# A nanobody against a DUF4926 protein, swap by swap

The starting design is a 120-residue nanobody (VHH), modelled against the strands and loops of a DUF4926 domain-containing protein from Cyanobacteriota.

The target, which may be one domain of that protein: MSQIKEYDVVALTENVQAIHKETGQPILLQRGQVGTVVMVFDREAFLIDFSDSKGTTYAMETLPASKLMHLIYEPTEYAK

The starting binder: EVQLVESGGGLVQAGGSLRLSCAASGFSISNSDMDWYRQAPGKQRVVVASILIGGNRGYSNSVKGRFTISRDNAKNTVYLQMNSLKPEDTAVYYCAAKDYANIDDVPQYWGQGTQVTVSS

In silico complex, binder last:
Amino acid sequence: MSQIKEYDVVALTENVQAIHKETGQPILLQRGQVGTVVMVFDREAFLIDFSDSKGTTYAMETLPASKLMHLIYEPTEYAK
Amino acid sequence: EVQLVESGGGLVQAGGSLRLSCAASGFSISNSDMDWYRQAPGKQRVVVASILIGGNRGYSNSVKGRFTISRDNAKNTVYLQMNSLKPEDTAVYYCAAKDYANIDDVPQYWGQGTQVTVSS
């Protein structure tokens, strides 16, 4: 699985400084922070939505593939 | 005052084309990531195309290959060329801008929207 795609669930591979959407305060998104890909850009960049447990977006960041790990929930079968 | 004014919407037959424009004032679009969102009846507003400050472009899978985002910094205007339109593209289309001061990727400024209706 070489390519991150729209609606993949990803985790940060490193810390990323961000701004909280509602409070406007600085926050630190940590290595392991989980988000969802909402748009794929040219040159392997991705817009990531970081939502809380209720589904409310608290941050969005455009990040390169190098800062993201594709998370896989279901086991892989023979066919893709 | 920051303003975004969309135009170019209308009624078009499936398979047709439209070009949306978003005229910006109160800031320079060259300093902002610019987005097109759409909201279909009964649905939430979703991003469909984005152009970053450096010119890198992104599209949702639903429009990739059919829509092209572009900008003209001299006219301070962003465009969405919409080809091969489908009834599923029927929505109000919004231009959005992120804060030019390097805040986050959540858009802070929105236009009032332009209706696109694609008849089958």

Residues are numbered sequentially along each chain, with no antibody scheme. All structures and outcomes here are computed predictions, untested by experiment.

In the binder's CDR2 loop, S50 and L52 rest on target F41, while N56 and the backbone of R57 hydrogen-bond to the backbone of target D42. From the framework, V47 meets target M39 and N61 meets target E6. In CDR3, D104 lies against target I19, V106 against target K21 and M60, and D105 among target L47, M60, E61 and T62.

Each mutant is made from the best design so far, the incumbent, and compared with it.

## CDR3 and the acidic residues across the interface

Do D to Q at position 105 and P to Y at position 107 weaken or strengthen the binder's grip? They strengthen the predicted grip, and this mutant becomes the incumbent.

Binder D105 hydrogen-bonds to target T62 but holds a negative charge near target E61. Neutral Q105 leaves that spot and only grazes target T23, G24 and Q25. Position 107 makes no lasting contact either way. Elsewhere, binder K98 gains a hydrogen bond to the backbone of target M60, binder S50 reaches target M39, and binder V106 trades target K21 for I19. Relief of charge repulsion is plausible, though the swaps cannot be separated.

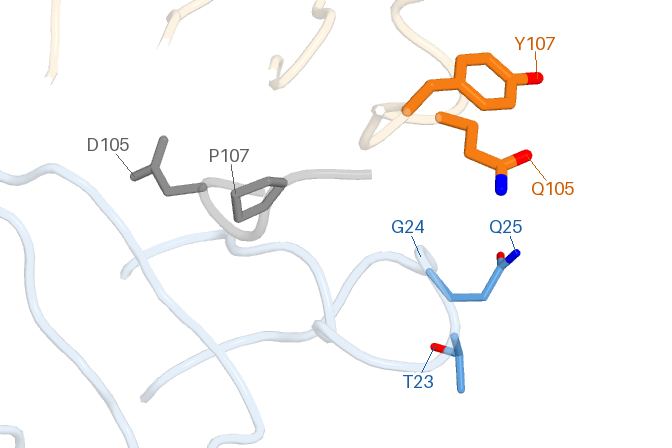
D to Q at position 105 and P to Y at position 107 near target T23, G24 and Q25, with the old binder laid onto the new pose, old side chains gray, new ones orange and target residues blue. Dashes in these pictures mark polar contacts in a single prediction; the discussion ignores those that don't recur across predictions.

Do Y to R at position 59 and Q to Y at position 105 make a better binder? Yes, they are predicted to, and both carry forward.

Binder Y59 only brushes target E6, M39 and V40, whereas R59 forms a salt bridge with target D42. The binder's new Y105 finds no steady partner. The charge pair is the likelier explanation, although this mutant does not isolate it.

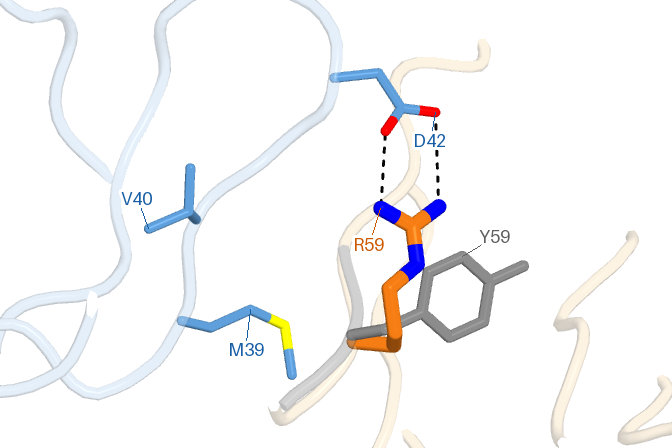
Y to R at position 59, with target M39, V40 and D42.

## CDR2 along target M39 to R43

What happens to binding with L to I at position 52 and N to R at position 56? Predicted binding drops sharply.

In the incumbent, L52 touches target F41 and T62, and N56 hydrogen-bonds to the backbone of target D42 and R43. I52 keeps only F41. R56 lies against target R43 and A45 without those hydrogen bonds, and its positive charge beside R43 probably adds to the cost.

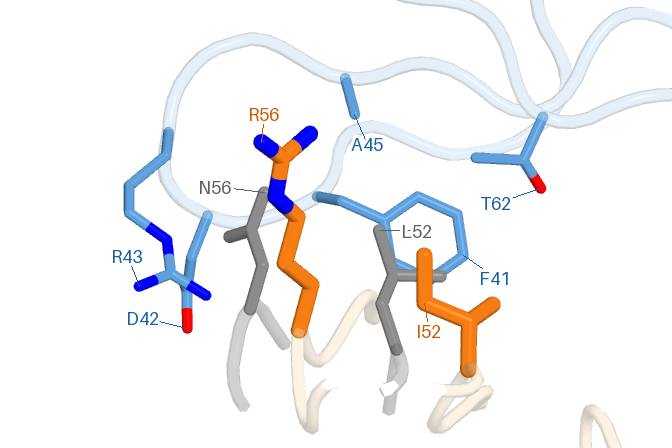
N to R at position 56 and L to I at position 52, with target F41, D42, R43, A45 and T62.

Is there any binding benefit from S to M at position 50 and G to V at position 58? None: they are a large predicted liability.

Binder S50 sits against target M39 and F41, and binder G58 skims the same strand. The mutant cannot be placed reliably, so its contacts are unknown. Larger side chains may crowd this close approach.

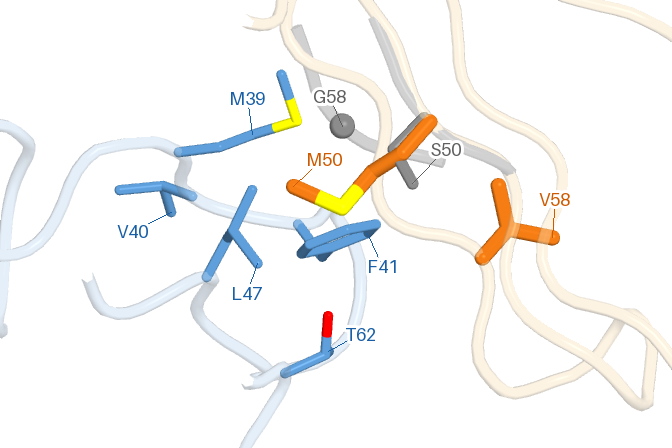
S to M at position 50 and G to V at position 58, laid onto the incumbent's pose with target M39, V40, F41, L47 and T62.

How would S to F at position 50 and R to W at position 57 change engagement with the target? They greatly weaken the modelled engagement.

Bulky aromatics replace the small serine beside target F41 and the arginine whose backbone pairs with target D42. No dependable binding pose emerges, and either ring could be responsible.

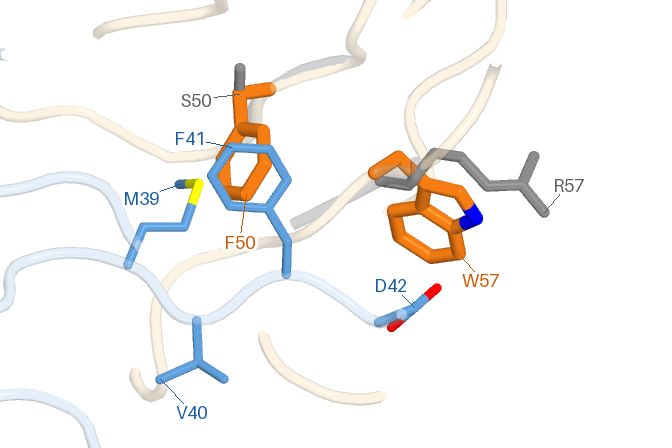
S to F at position 50 and R to W at position 57, laid onto the incumbent's pose with target M39, V40, F41 and D42.

Do R to H at position 57 and R to N at position 59 loosen or tighten the grip? They are predicted to loosen it greatly.

Both binder arginines hold target D42, one through the backbone and one by charge. H57 merely grazes target F41, and N59 target E6 and M39. Binder N56 also loses its hold on target F41 and R43, which suggests that these neighboring contacts support one another.

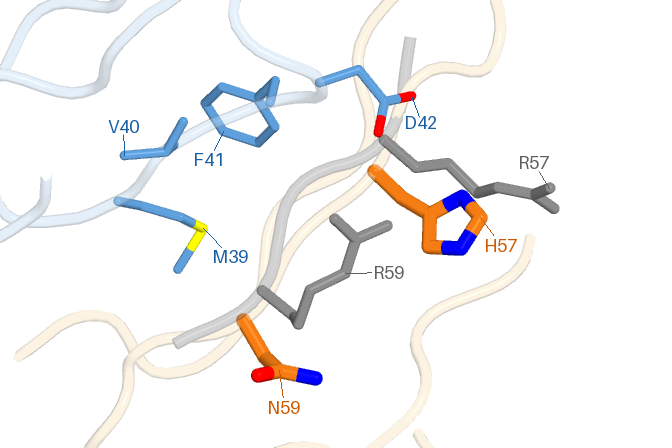
R to N at position 59 and R to H at position 57, with target M39, V40, F41 and D42.

Do S to I at position 50 and R to K at position 59 improve the binder? No, the prediction is a worse one.

Binder I50 keeps serine's contacts with target M39 and F41. K59 keeps the positive charge but loses the salt bridge, only skimming target M39 and V40. Arginine's longer reach and broader charged tip may suit target D42 better.

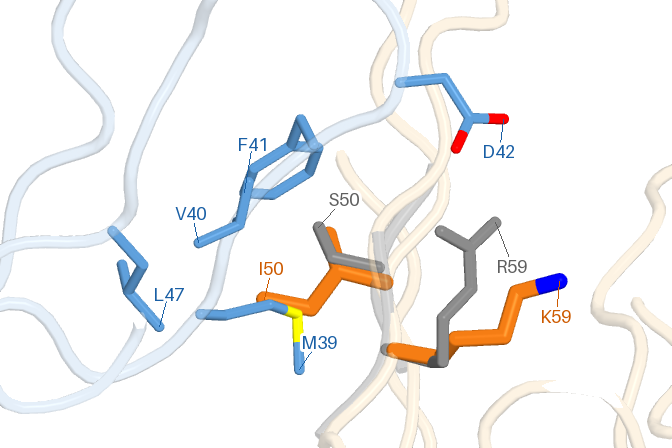
S to I at position 50 and R to K at position 59, with target M39, V40, F41, D42 and L47.

## Around target F41, D42 and T62

What happens to binding with L to K at position 52 and Y to P at position 107? It is predicted to go up, making this the new incumbent.

Like leucine, binder K52 lies against target F41 and T62, but it also hydrogen-bonds to T62. Lysine's greasy stem and polar tip seem suited to a ring beside a hydroxyl. The restored P107 has no steady contact, yet its neighbor V106 gains a backbone-to-backbone hydrogen bond with target G24. Proline may help by shaping CDR3, so either swap could contribute.

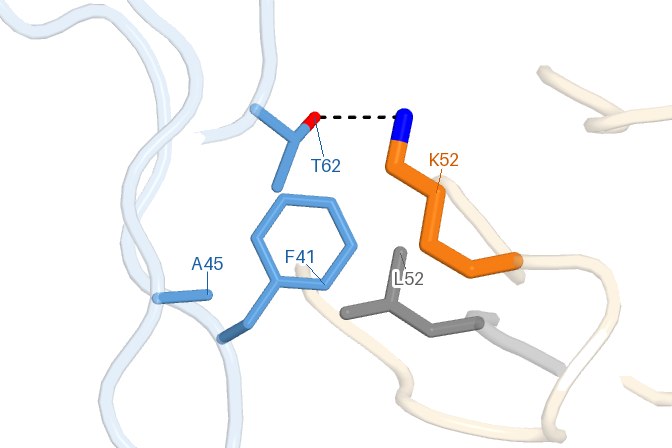
L to K at position 52, with target F41, A45 and T62.

Does any benefit come from R to T at position 57 and R to Y at position 59? None: the computed penalty is large.

The incumbent grips target D42 from both positions, and tyrosine cannot supply the salt bridge. The mutant has no trustworthy pose. Since earlier designs dock with Y59, threonine may share the blame.

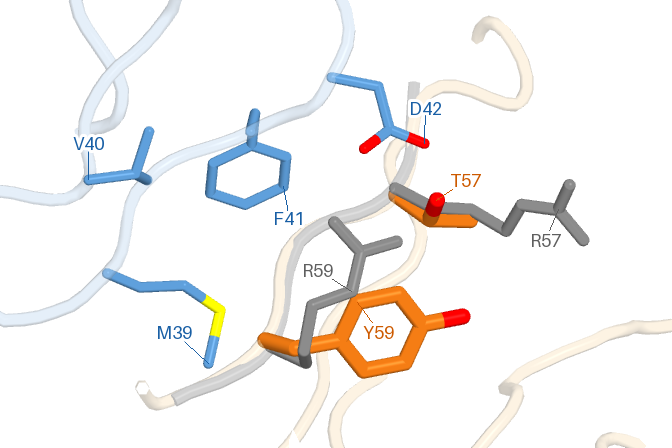
R to Y at position 59 and R to T at position 57, laid onto the incumbent's pose with target M39, V40, F41 and D42.

How would S to G at position 50 and N to D at position 56 alter engagement? They are expected to weaken it severely.

The mutant's placement is uncertain, leaving only chemical inference. Glycine removes the side chain resting on target F41. Aspartate has asparagine's shape but cannot donate side-chain hydrogen bonds to the target backbone, and it brings negative charge near target D42.

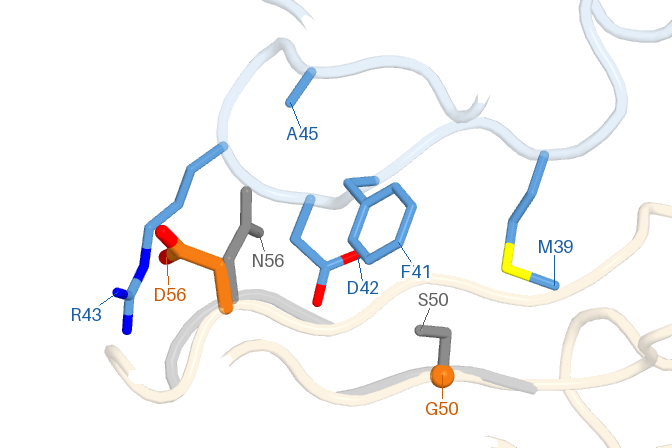
N to D at position 56 and S to G at position 50, laid onto the incumbent's pose with target M39, F41, D42, R43 and A45.

Is the grip weaker or stronger with N to I at position 56 and R to Y at position 59? Far weaker, by prediction.

Isoleucine has no polar group to offer the backbone of target D42 and R43, and tyrosine has no charge for D42's side chain. Those losses may be why no convincing pose is found.

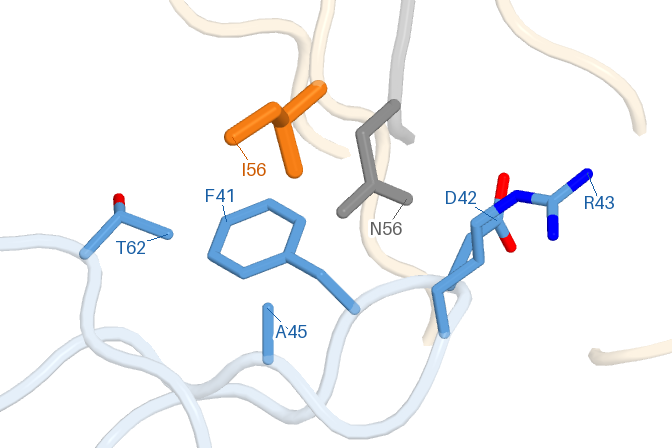
N to I at position 56, with target F41, D42, R43, A45 and T62.

## The CDR2 backbone and the edge of CDR3

Do R to S at position 57 and Y to K at position 105 make a better binder? No, it is predicted to be about the same, so the incumbent stays.

Binder S57 preserves the backbone pairing with target D42 and adds another hydrogen bond to that residue. Binder K105 rests on target G24, as Y105 does. Apparently neither arginine at 57 nor a ring at 105 is essential.

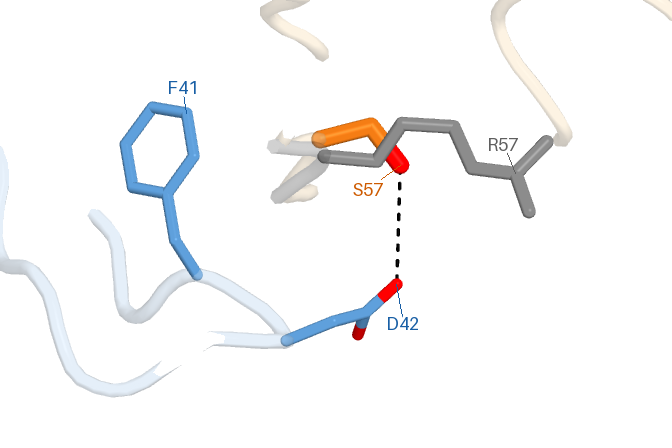
R to S at position 57, with target F41 and D42.

Where does binding go with N to H at position 56 and D to P at position 104? Steeply down, in the prediction.

Binder N56 fits against target F41 and R43, while D104 only skirts target G24, Q25 and P26. Histidine may misplace the hydrogen bonds, or proline may bend CDR3, but there is no reliable pose to tell us.

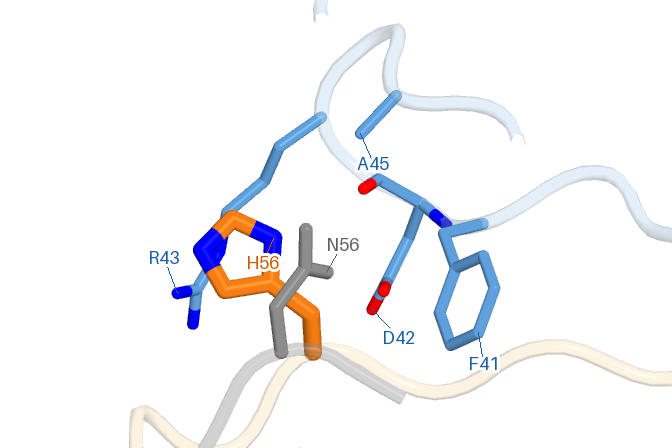
N to H at position 56, with target F41, D42, R43 and A45.

Is anything gained from R to D at position 59 and I to R at position 103? No, the pair is a major predicted liability.

Binder D59 would face target D42 with a like charge where the incumbent has a salt bridge. Binder I103 has no regular target contact, and with the mutant's pose unresolved, the effect of R103 is unknown.

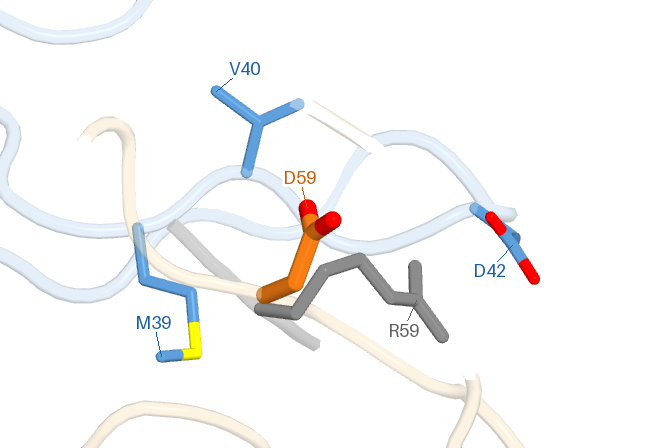
R to D at position 59, with target M39, V40 and D42.

How would K to L at position 52 and G to A at position 58 affect engagement? They weaken the computed engagement greatly.

Binder L52 keeps target F41 but loses T62, and A58 presses on target M39 and F41, which glycine hardly touches. Binder N61 gains a hydrogen bond to target E6, but CDR3 loses K98's bond to target M60 and the contacts of Y105 and V106 with target G24. Since earlier incumbents carry L52, the added methyl may be shifting the binder.

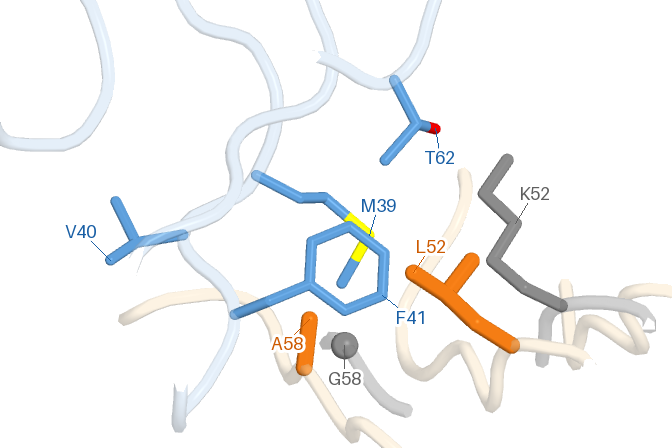
K to L at position 52 and G to A at position 58, with target M39, V40, F41 and T62.

Do G to A at position 55 and G to L at position 58 weaken or strengthen the grip? They weaken the predicted grip by a wide margin.

Binder G55 lightly touches target R43, and G58 passes close to target M39 through F41. The mutant settles into no clear pose. Leucine may not fit, and alanine may restrict the loop's turn.

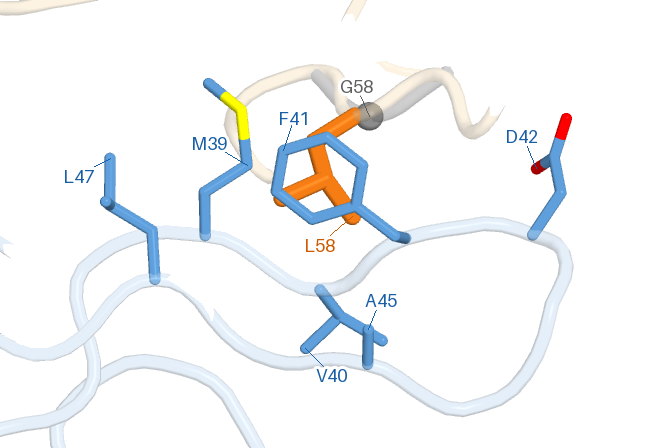
G to L at position 58, laid onto the incumbent's pose with target M39, V40, F41, D42, A45 and L47.

## The whole interface

The best design is the incumbent carrying L to K at position 52, Y to R at position 59 and D to Y at position 105, with proline back at 107. It ranks far above the start, and its interface is predicted with confidence.

Its sequence: EVQLVESGGGLVQAGGSLRLSCAASGFSISNSDMDWYRQAPGKQRVVVASIKIGGNRGRSNSVKGRFTISRDNAKNTVYLQMNSLKPEDTAVYYCAAKDYANIDYVPQYWGQGTQVTVSS

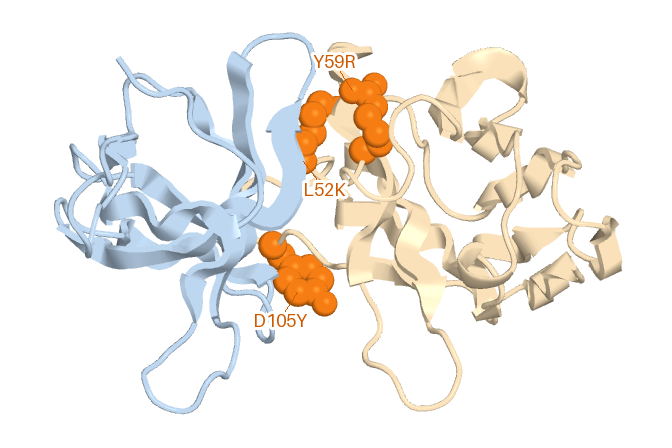
The final complex, with the target pale blue, the binder pale orange and side chains that differ from the start as orange spheres.

Because the swaps come in pairs, preferences at single positions are inferences. The predictions favor a CDR2 fitted closely to target F41, D42 and R43: asparagine at 56 to bond to the target backbone, arginine at 59 for the salt bridge, and lysine at 52 to span target F41 and T62. Binder position 57 needs to preserve backbone pairing, as arginine and serine do.

Around that core, binder V47 and N61 meet target M39 and E6, while binder K98 and V106 hold the target backbone at M60 and G24. Position 105 accepts tyrosine or lysine.

The predictions also favor keeping serine at 50 and glycine at 58. They argue against added bulk at either site, and against placing like charges beside target D42, R43 or E61.